Student: The target is a cyclophilin-like domain-containing protein from Micrococcales: MAPSPSTTPDSTATTPGTAVIVTIGSTTLRGQLWDNVAARDLATRLPLTATFRDYNAIEKTTHLELALTMEGMPVGDDPSPGEIGWYAPTSDLVLYYGDVGYWNGIARLGSFDSAGIELLAAGLRDVSVTIAPADG

The starting antibody Fv is: VH: QVQLVQSGAEVKKPGASVKVSCKASGYSFTVGAMNWVRQAPGQGLEWMGDIRLSTGIAQYDKKFQGRVTMTRDTSISTAYMELSRLRSDDTAVYYCARLGKGNRGQPPKMVWGQGTTVTVSS VL: DIQMTQSPSFLSASVGDRVTITCRASQGVGKYLAWYQQKPEKAPKRLIYAAKYLDSGVPSRFSGSGSGTEFTLTISSLQPEDFATYYCQQEYYTSWTFGQGTKLEIK

Here is the predicted structure of the unmutated complex.
Amino acid sequence: MAPSPSTTPDSTATTPGTAVIVTIGSTTLRGQLWDNVAARDLATRLPLTATFRDYNAIEKTTHLELALTMEGMPVGDDPSPGEIGWYAPTSDLVLYYGDVGYWNGIARLGSFDSAGIELLAAGLRDVSVTIAPADG
Amino acid sequence: QVQLVQSGAEVKKPGASVKVSCKASGYSFTVGAMNWVRQAPGQGLEWMGDIRLSTGIAQYDKKFQGRVTMTRDTSISTAYMELSRLRSDDTAVYYCARLGKGNRGQPPKMVWGQGTTVTVSS
Amino acid sequence: DIQMTQSPSFLSASVGDRVTITCRASQGVGKYLAWYQQKPEKAPKRLIYAAKYLDSGVPSRFSGSGSGTEFTLTISSLQPEDFATYYCQQEYYTSWTFGQGTKLEIK
């Protein structure tokens, strides 16, 4: 009997949704936002340009004045380097370049090309990041 | 469980240097930054700087720039803080601190070493 | 450079009292504000992170609030074990800054 096609993505992270372009400083990378409630909220706010600041040598963060919706998102999550996330306790959009481990309040939203990991890890300086839809 | 164990107390003369060690266990050593904080007798907490444990890149508060060096040895999971050209107002307890490991349902804790007393006197 | 100013610097109160300590940042720090408790001859212990979230094992009588430049730590019903010095700490910028501390003594 053919196995059940439970390969259909659920409503949590990793389901492809919106292709994006992530520009870190002068470097343009491909990425995506996944098809979950918080990621779809972020997608409605693109293009977004902000200065991202380093936190704990594992991530770059920027504050959003209007918090992303978290309805239906897990209580927390364990993002990987190269992922785009949301940290609800501080209302920060996050680009992960280190292994942060599990944190309550993290929602995983999408990913960017692995070339961005080394680019973000290069130093402590603030970096300008633009996230924009790739389609259109 | 994440633990930070520091080297023992030091007595130094003015003009000397001190190197305090901080051995980490219970969590991947190369994740995040190790912070160094000191506290003079009867005074508050004073951040000195931090070091990115994966790369060894450090940053220092400007008060200590030029006198402090932070390093780490990943093979023995140990961070170091060296303060040079000591003077009597460097007498303090020196702490290392890092963000620990989170578990599902619990936030990561900030983990502190037990402190290292450095006394600078003639 | 960012300055963190606590008020009051010294506080004397009785068991059961409601105690409030404030912290003001010279520049906005968003919600990147922690509160620490330190007892004599001990390392600091974080009580609250991200302005209002309790660390595990911290009694519910502790609470935090605020955002930006103004923050408050409240102890709703003071207990004898709460005698300590309390520090606020920002971690929004790449550096840490502590407030000067508030010494809480039990009458």

Tutor: All the structures and binding effects here are predictions from modelled interfaces, not measurements.

Student: Numbering each chain sequentially, the first variant is VH R104E, at an arginine that rests against target Tyr102. What happens?

Tutor: Predicted binding is far weaker, with no reliable pose to inspect. The shorter, oppositely charged glutamate may be unable to replace arginine along the aromatic ring.

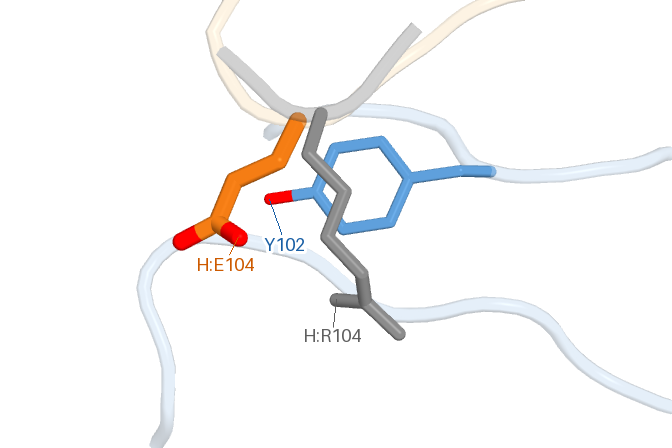
VH R104E is shown beside target Tyr102, with the old side chain gray, the new one orange and the target blue. Each close-up shows one of several predicted models, with close polar atoms joined by dashes; the description keeps to bonds found in a majority of the models.

Student: VH Gly102 and Asn103 only graze target Tyr102. What about G102Y with N103F?

Tutor: That variant ranks far lower, and its placement is uncertain. Two added rings may crowd CDR-H3 or alter its shape, but neither substitution can be blamed alone.

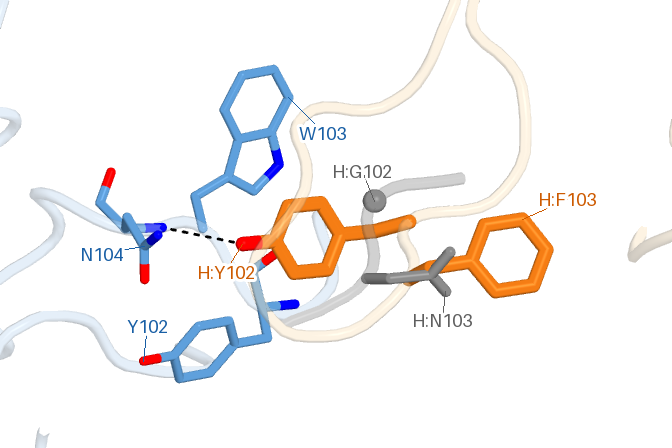
VH G102Y and N103F appear with target Tyr102, Trp103 and Asn104.

Student: VL Tyr92 lies against target Arg53 and hydrogen-bonds to it. How does Y92W fare?

Tutor: It is predicted to diminish binding. No dependable pose emerges, though the larger indole may fit poorly in this part of CDR-L3.

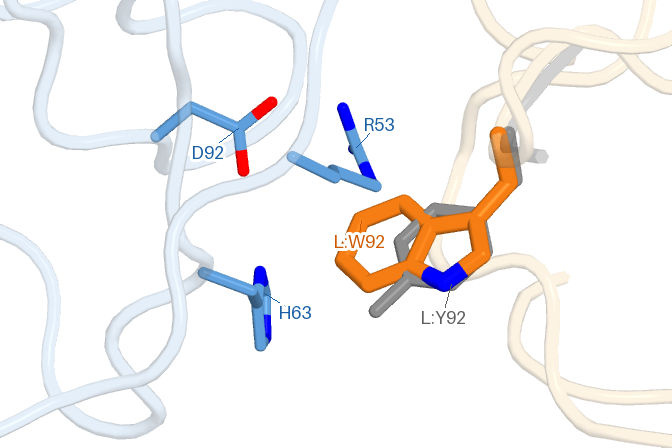
VL Y92W is shown near target Arg53, His63 and Asp92.

Student: And VH G32D, where the CDR-H1 glycine lightly touches target Asn56, Ala57 and Ile58?

Tutor: It is predicted to destabilize the complex greatly, leaving the contacts unresolved. There is probably little room for a side chain beside that target loop.

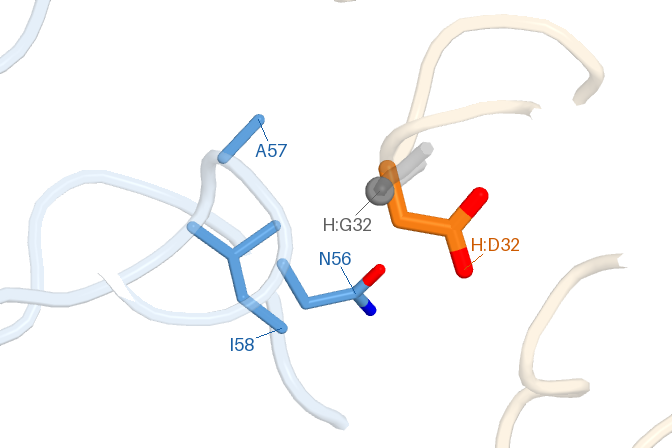
VH G32D appears beside target Asn56, Ala57 and Ile58.

Student: Next door, VH Val31 brushes target Ile58 and Asp99. What does V31W do?

Tutor: Predicted binding is about the same, so valine stays. The tryptophan covers target Ile58 and Val100 and hydrogen-bonds to the Asp99 backbone, while CDR-H2 contacts shift from target Leu124 to Arg125. Added contact need not bring a net gain.

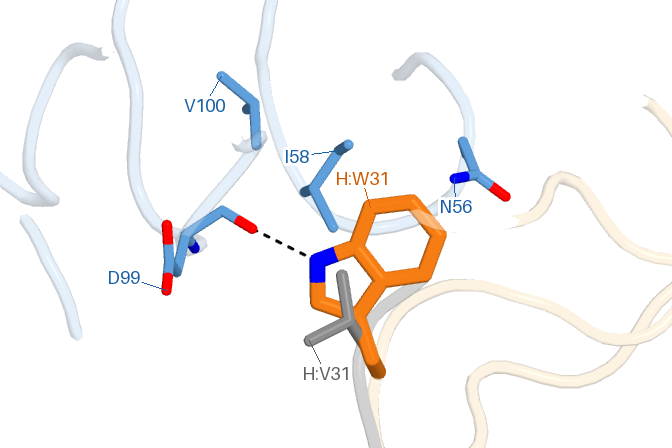
VH V31W is shown with target Asn56, Ile58, Asp99 and Val100.

Student: VL Ala50 sits against target Pro89. How does A50S compare?

Tutor: It ranks level with the parent sequence and is not kept. Serine only skims target Tyr87 and Thr90, so either small side chain seems acceptable.

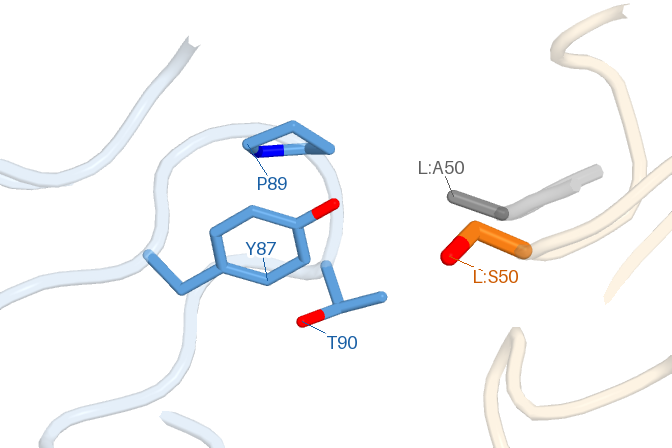
VL A50S appears near target Tyr87, Pro89 and Thr90.

Student: Next come VH Y27W and VL Y53W together. The first tyrosine grazes target Asp99 and Val100, and the second leans on target Pro89.

Tutor: Predicted binding hardly moves, and both tyrosines stay. VH Trp27 brushes target Asp99, VL Trp53 still meets target Pro89, and VL Tyr49 gains contact with target Trp103. Either aromatic ring can apparently cover the proline.

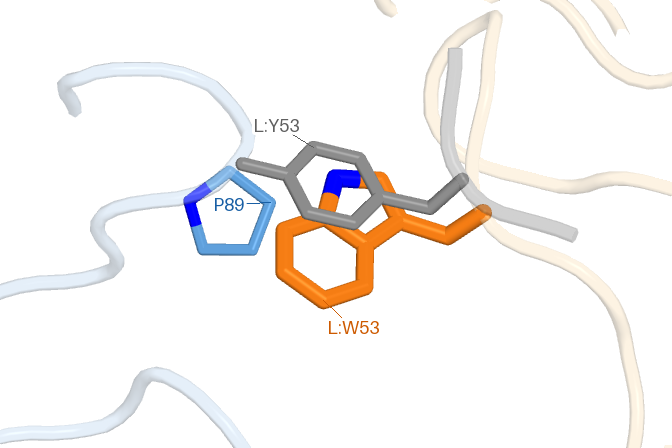
VL Y53W is shown with target Pro89.

Student: What about VL Y49F, at a framework tyrosine that just reaches target Tyr87?

Tutor: The ranking is essentially unchanged, and the parent sequence stands. Phenylalanine makes the same faint contact, suggesting that the hydroxyl contributes little.

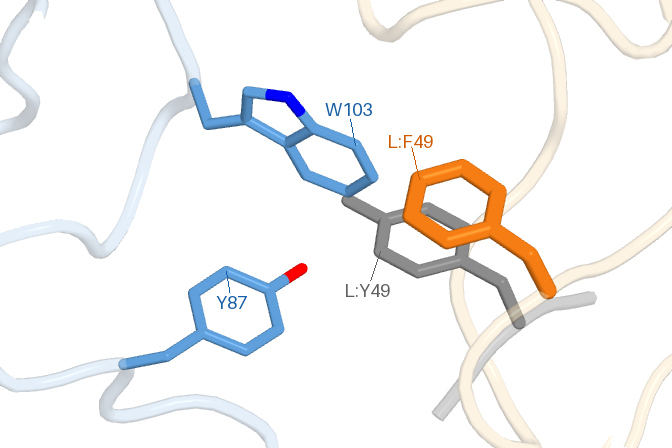
VL Y49F appears with target Tyr87 and Trp103.

Student: Another variant pairs VH G32Q, beside target Asn56 to Ile58, with VL A50I, against target Pro89. How does it rank?

Tutor: Far lower, and without a trustworthy pose. Losing the glycine could suffice, given VH G32D, but the bulkier isoleucine may contribute too.

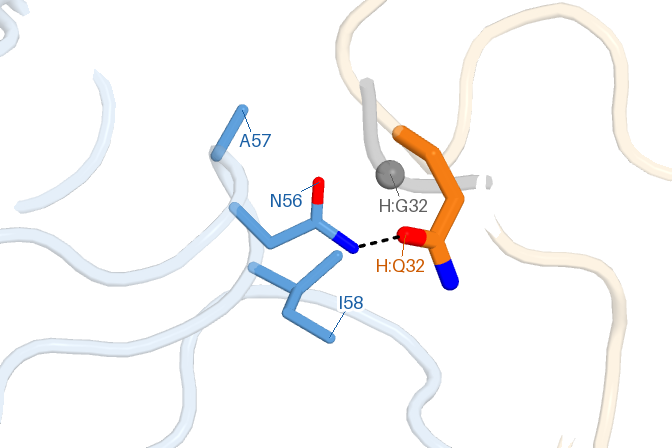
VH G32Q is shown beside target Asn56, Ala57 and Ile58.

Student: Returning to VL Tyr49 and its light contact with target Tyr87, what does Y49W do?

Tutor: It leaves predicted binding about where it is, so it is not carried forward. Tryptophan presses against target Tyr87 and Trp103, but VH Leu99 loses its contact with that same Trp103. The gain and loss may cancel.

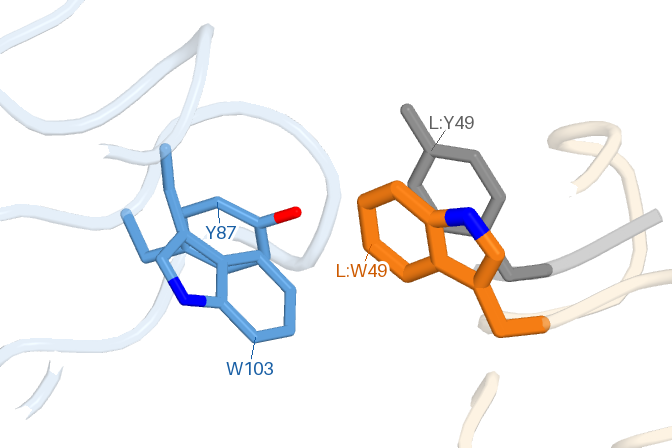
VL Y49W appears near target Tyr87 and Trp103.

Student: VL Thr94 makes glancing contact with target Asp54 and Leu124. What about T94K?

Tutor: Predicted binding is weaker, and the pose is uncertain. A long, positive side chain may be crowded here or repelled by nearby target Arg125.

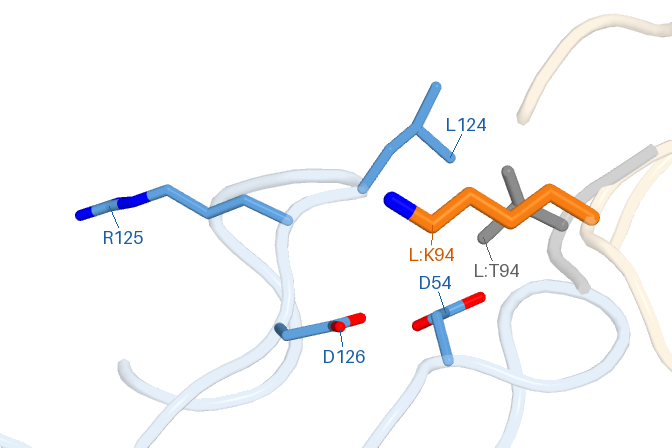
VL T94K is shown with target Asp54, Leu124, Arg125 and Asp126.

Student: Next is VH I57E with N103T. The isoleucine has no steady target contact, and the asparagine brushes target Tyr102.

Tutor: The pair is predicted to boost binding, and this variant becomes the parent sequence. VH Glu57 skims target Ala122, Gly123 and Leu124, while VH Thr103 still grazes target Tyr102. Elsewhere, VH Lys101 gains a salt bridge to target Asp99 and contact with target Gly101. That may explain the gain, and glutamate may suit the neighborhood of target Arg125, but the two substitutions' effects cannot be separated.

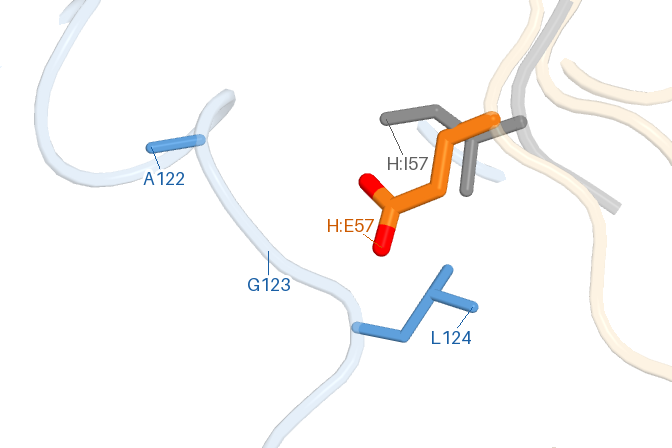
VH I57E appears beside target Ala122, Gly123 and Leu124.

Student: From there, what about VH T103I with VL Y92Q? The threonine is near target Tyr102, and the tyrosine rests on target Arg53.

Tutor: The variant ranks about the same, and neither substitution is kept. Each new side chain touches the old partner only lightly. The ring at VL 92 looks dispensable in this pairing, which fits excess bulk as the trouble with tryptophan.

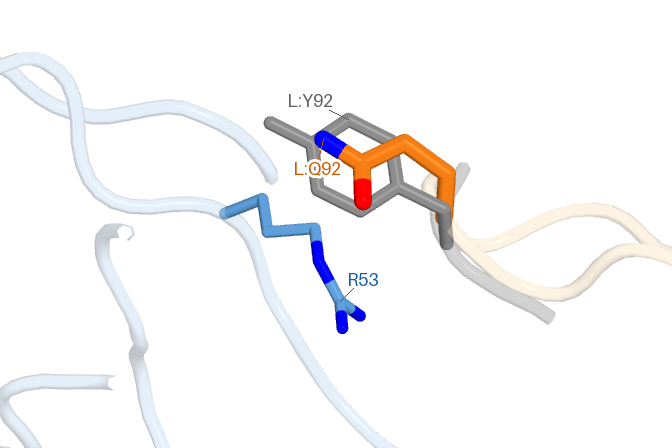
VL Y92Q is shown with target Arg53.

Student: VH Tyr27 now just grazes target Asp99. How does Y27M fare?

Tutor: Predicted binding is stronger, so methionine joins the parent sequence. It has no steady contact with the target, and the contacts do not explain the gain.

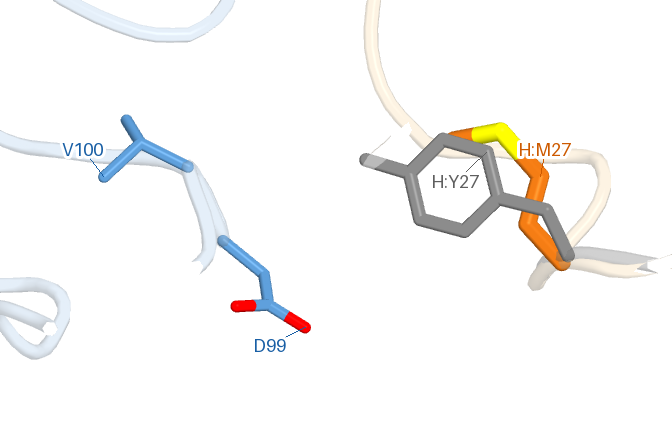
VH Y27M appears with target Asp99 and Val100.

Student: VH Gly32 still lightly touches target Asn56, Ala57 and Ile58. What about G32P?

Tutor: It ranks far lower than the parent sequence, so glycine stays. No reliable pose emerges. Since the aspartate and glutamine variants also rank far lower, this position probably needs glycine's small size or backbone flexibility.

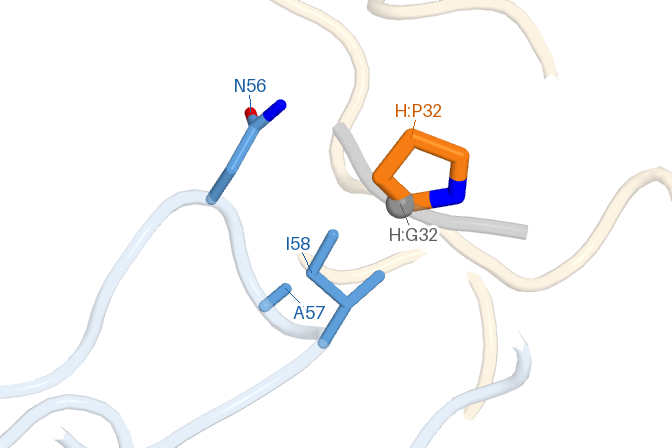
VH G32P is shown beside target Asn56, Ala57 and Ile58.

Student: VL Tyr32, in CDR-L1, nestles against target Tyr55, Thr90 and Asp92, hydrogen-bonding to the aspartate. What does Y32R do?

Tutor: It is predicted to stabilize the complex greatly and is carried forward. Arginine keeps the packing against target Tyr55 and Thr90 and forms salt bridges with target Glu59 and Asp92. Its long chain probably stands in for the ring while its charge complements both acids. Meanwhile, VH Asp50 gains a salt bridge to target Arg125, which also comes near the like-charged VH Arg52, and CDR-H2 loses packing against target Gly123 and Leu124.

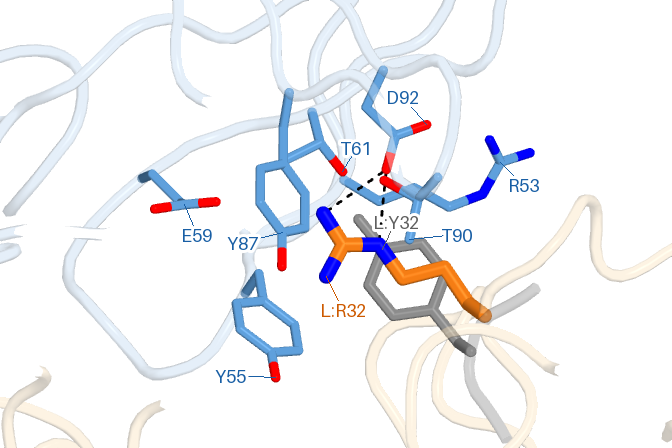
VL Y32R appears with target Arg53, Tyr55, Glu59, Thr61, Tyr87, Thr90 and Asp92.

Student: Which variant ranks highest overall?

Tutor: The one carrying VH Y27M, I57E and N103T with VL Y32R. Its predicted binding is far stronger than the starting antibody's, and its interface is modelled with confidence. Its sequence is: VH: QVQLVQSGAEVKKPGASVKVSCKASGMSFTVGAMNWVRQAPGQGLEWMGDIRLSTGEAQYDKKFQGRVTMTRDTSISTAYMELSRLRSDDTAVYYCARLGKGTRGQPPKMVWGQGTTVTVSS VL: DIQMTQSPSFLSASVGDRVTITCRASQGVGKRLAWYQQKPEKAPKRLIYAAKYLDSGVPSRFSGSGSGTEFTLTISSLQPEDFATYYCQQEYYTSWTFGQGTKLEIK

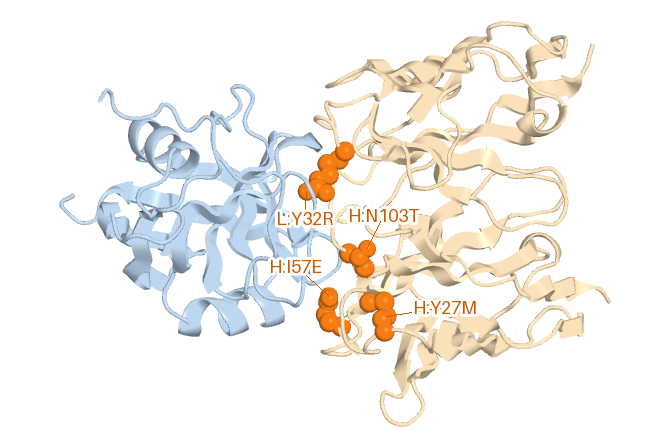
The whole final complex is shown with the target pale blue, the binder pale orange and the side chains that differ from the start as orange spheres.

Student: What does this target want from a binder?

Tutor: The predictions favor matching its charges, most clearly with arginine at VL 32, reaching target Glu59 and Asp92. In the final model, VH Asp50 and Glu57 pair with target Arg125, VH Arg52 with target Asp54, and VH Lys101 with target Asp99, though these pairs are not tested individually.

They also favor glycine at VH 32, next to the backbone hydrogen bonds from VH Ala33 to target Asn56, and side chains that cover the target's rings. VH Arg104 lies on target Tyr102, VH Leu99 and Pro108 on target Trp103, and an aromatic residue at VL 53 on target Pro89. Methionine is preferred to tyrosine at VH 27, for unclear reasons.

The predictions argue against replacing VH Gly32, and against glutamate at VH 104, paired aromatic residues at VH 102 and 103, tryptophan at VL 92 and lysine at VL 94.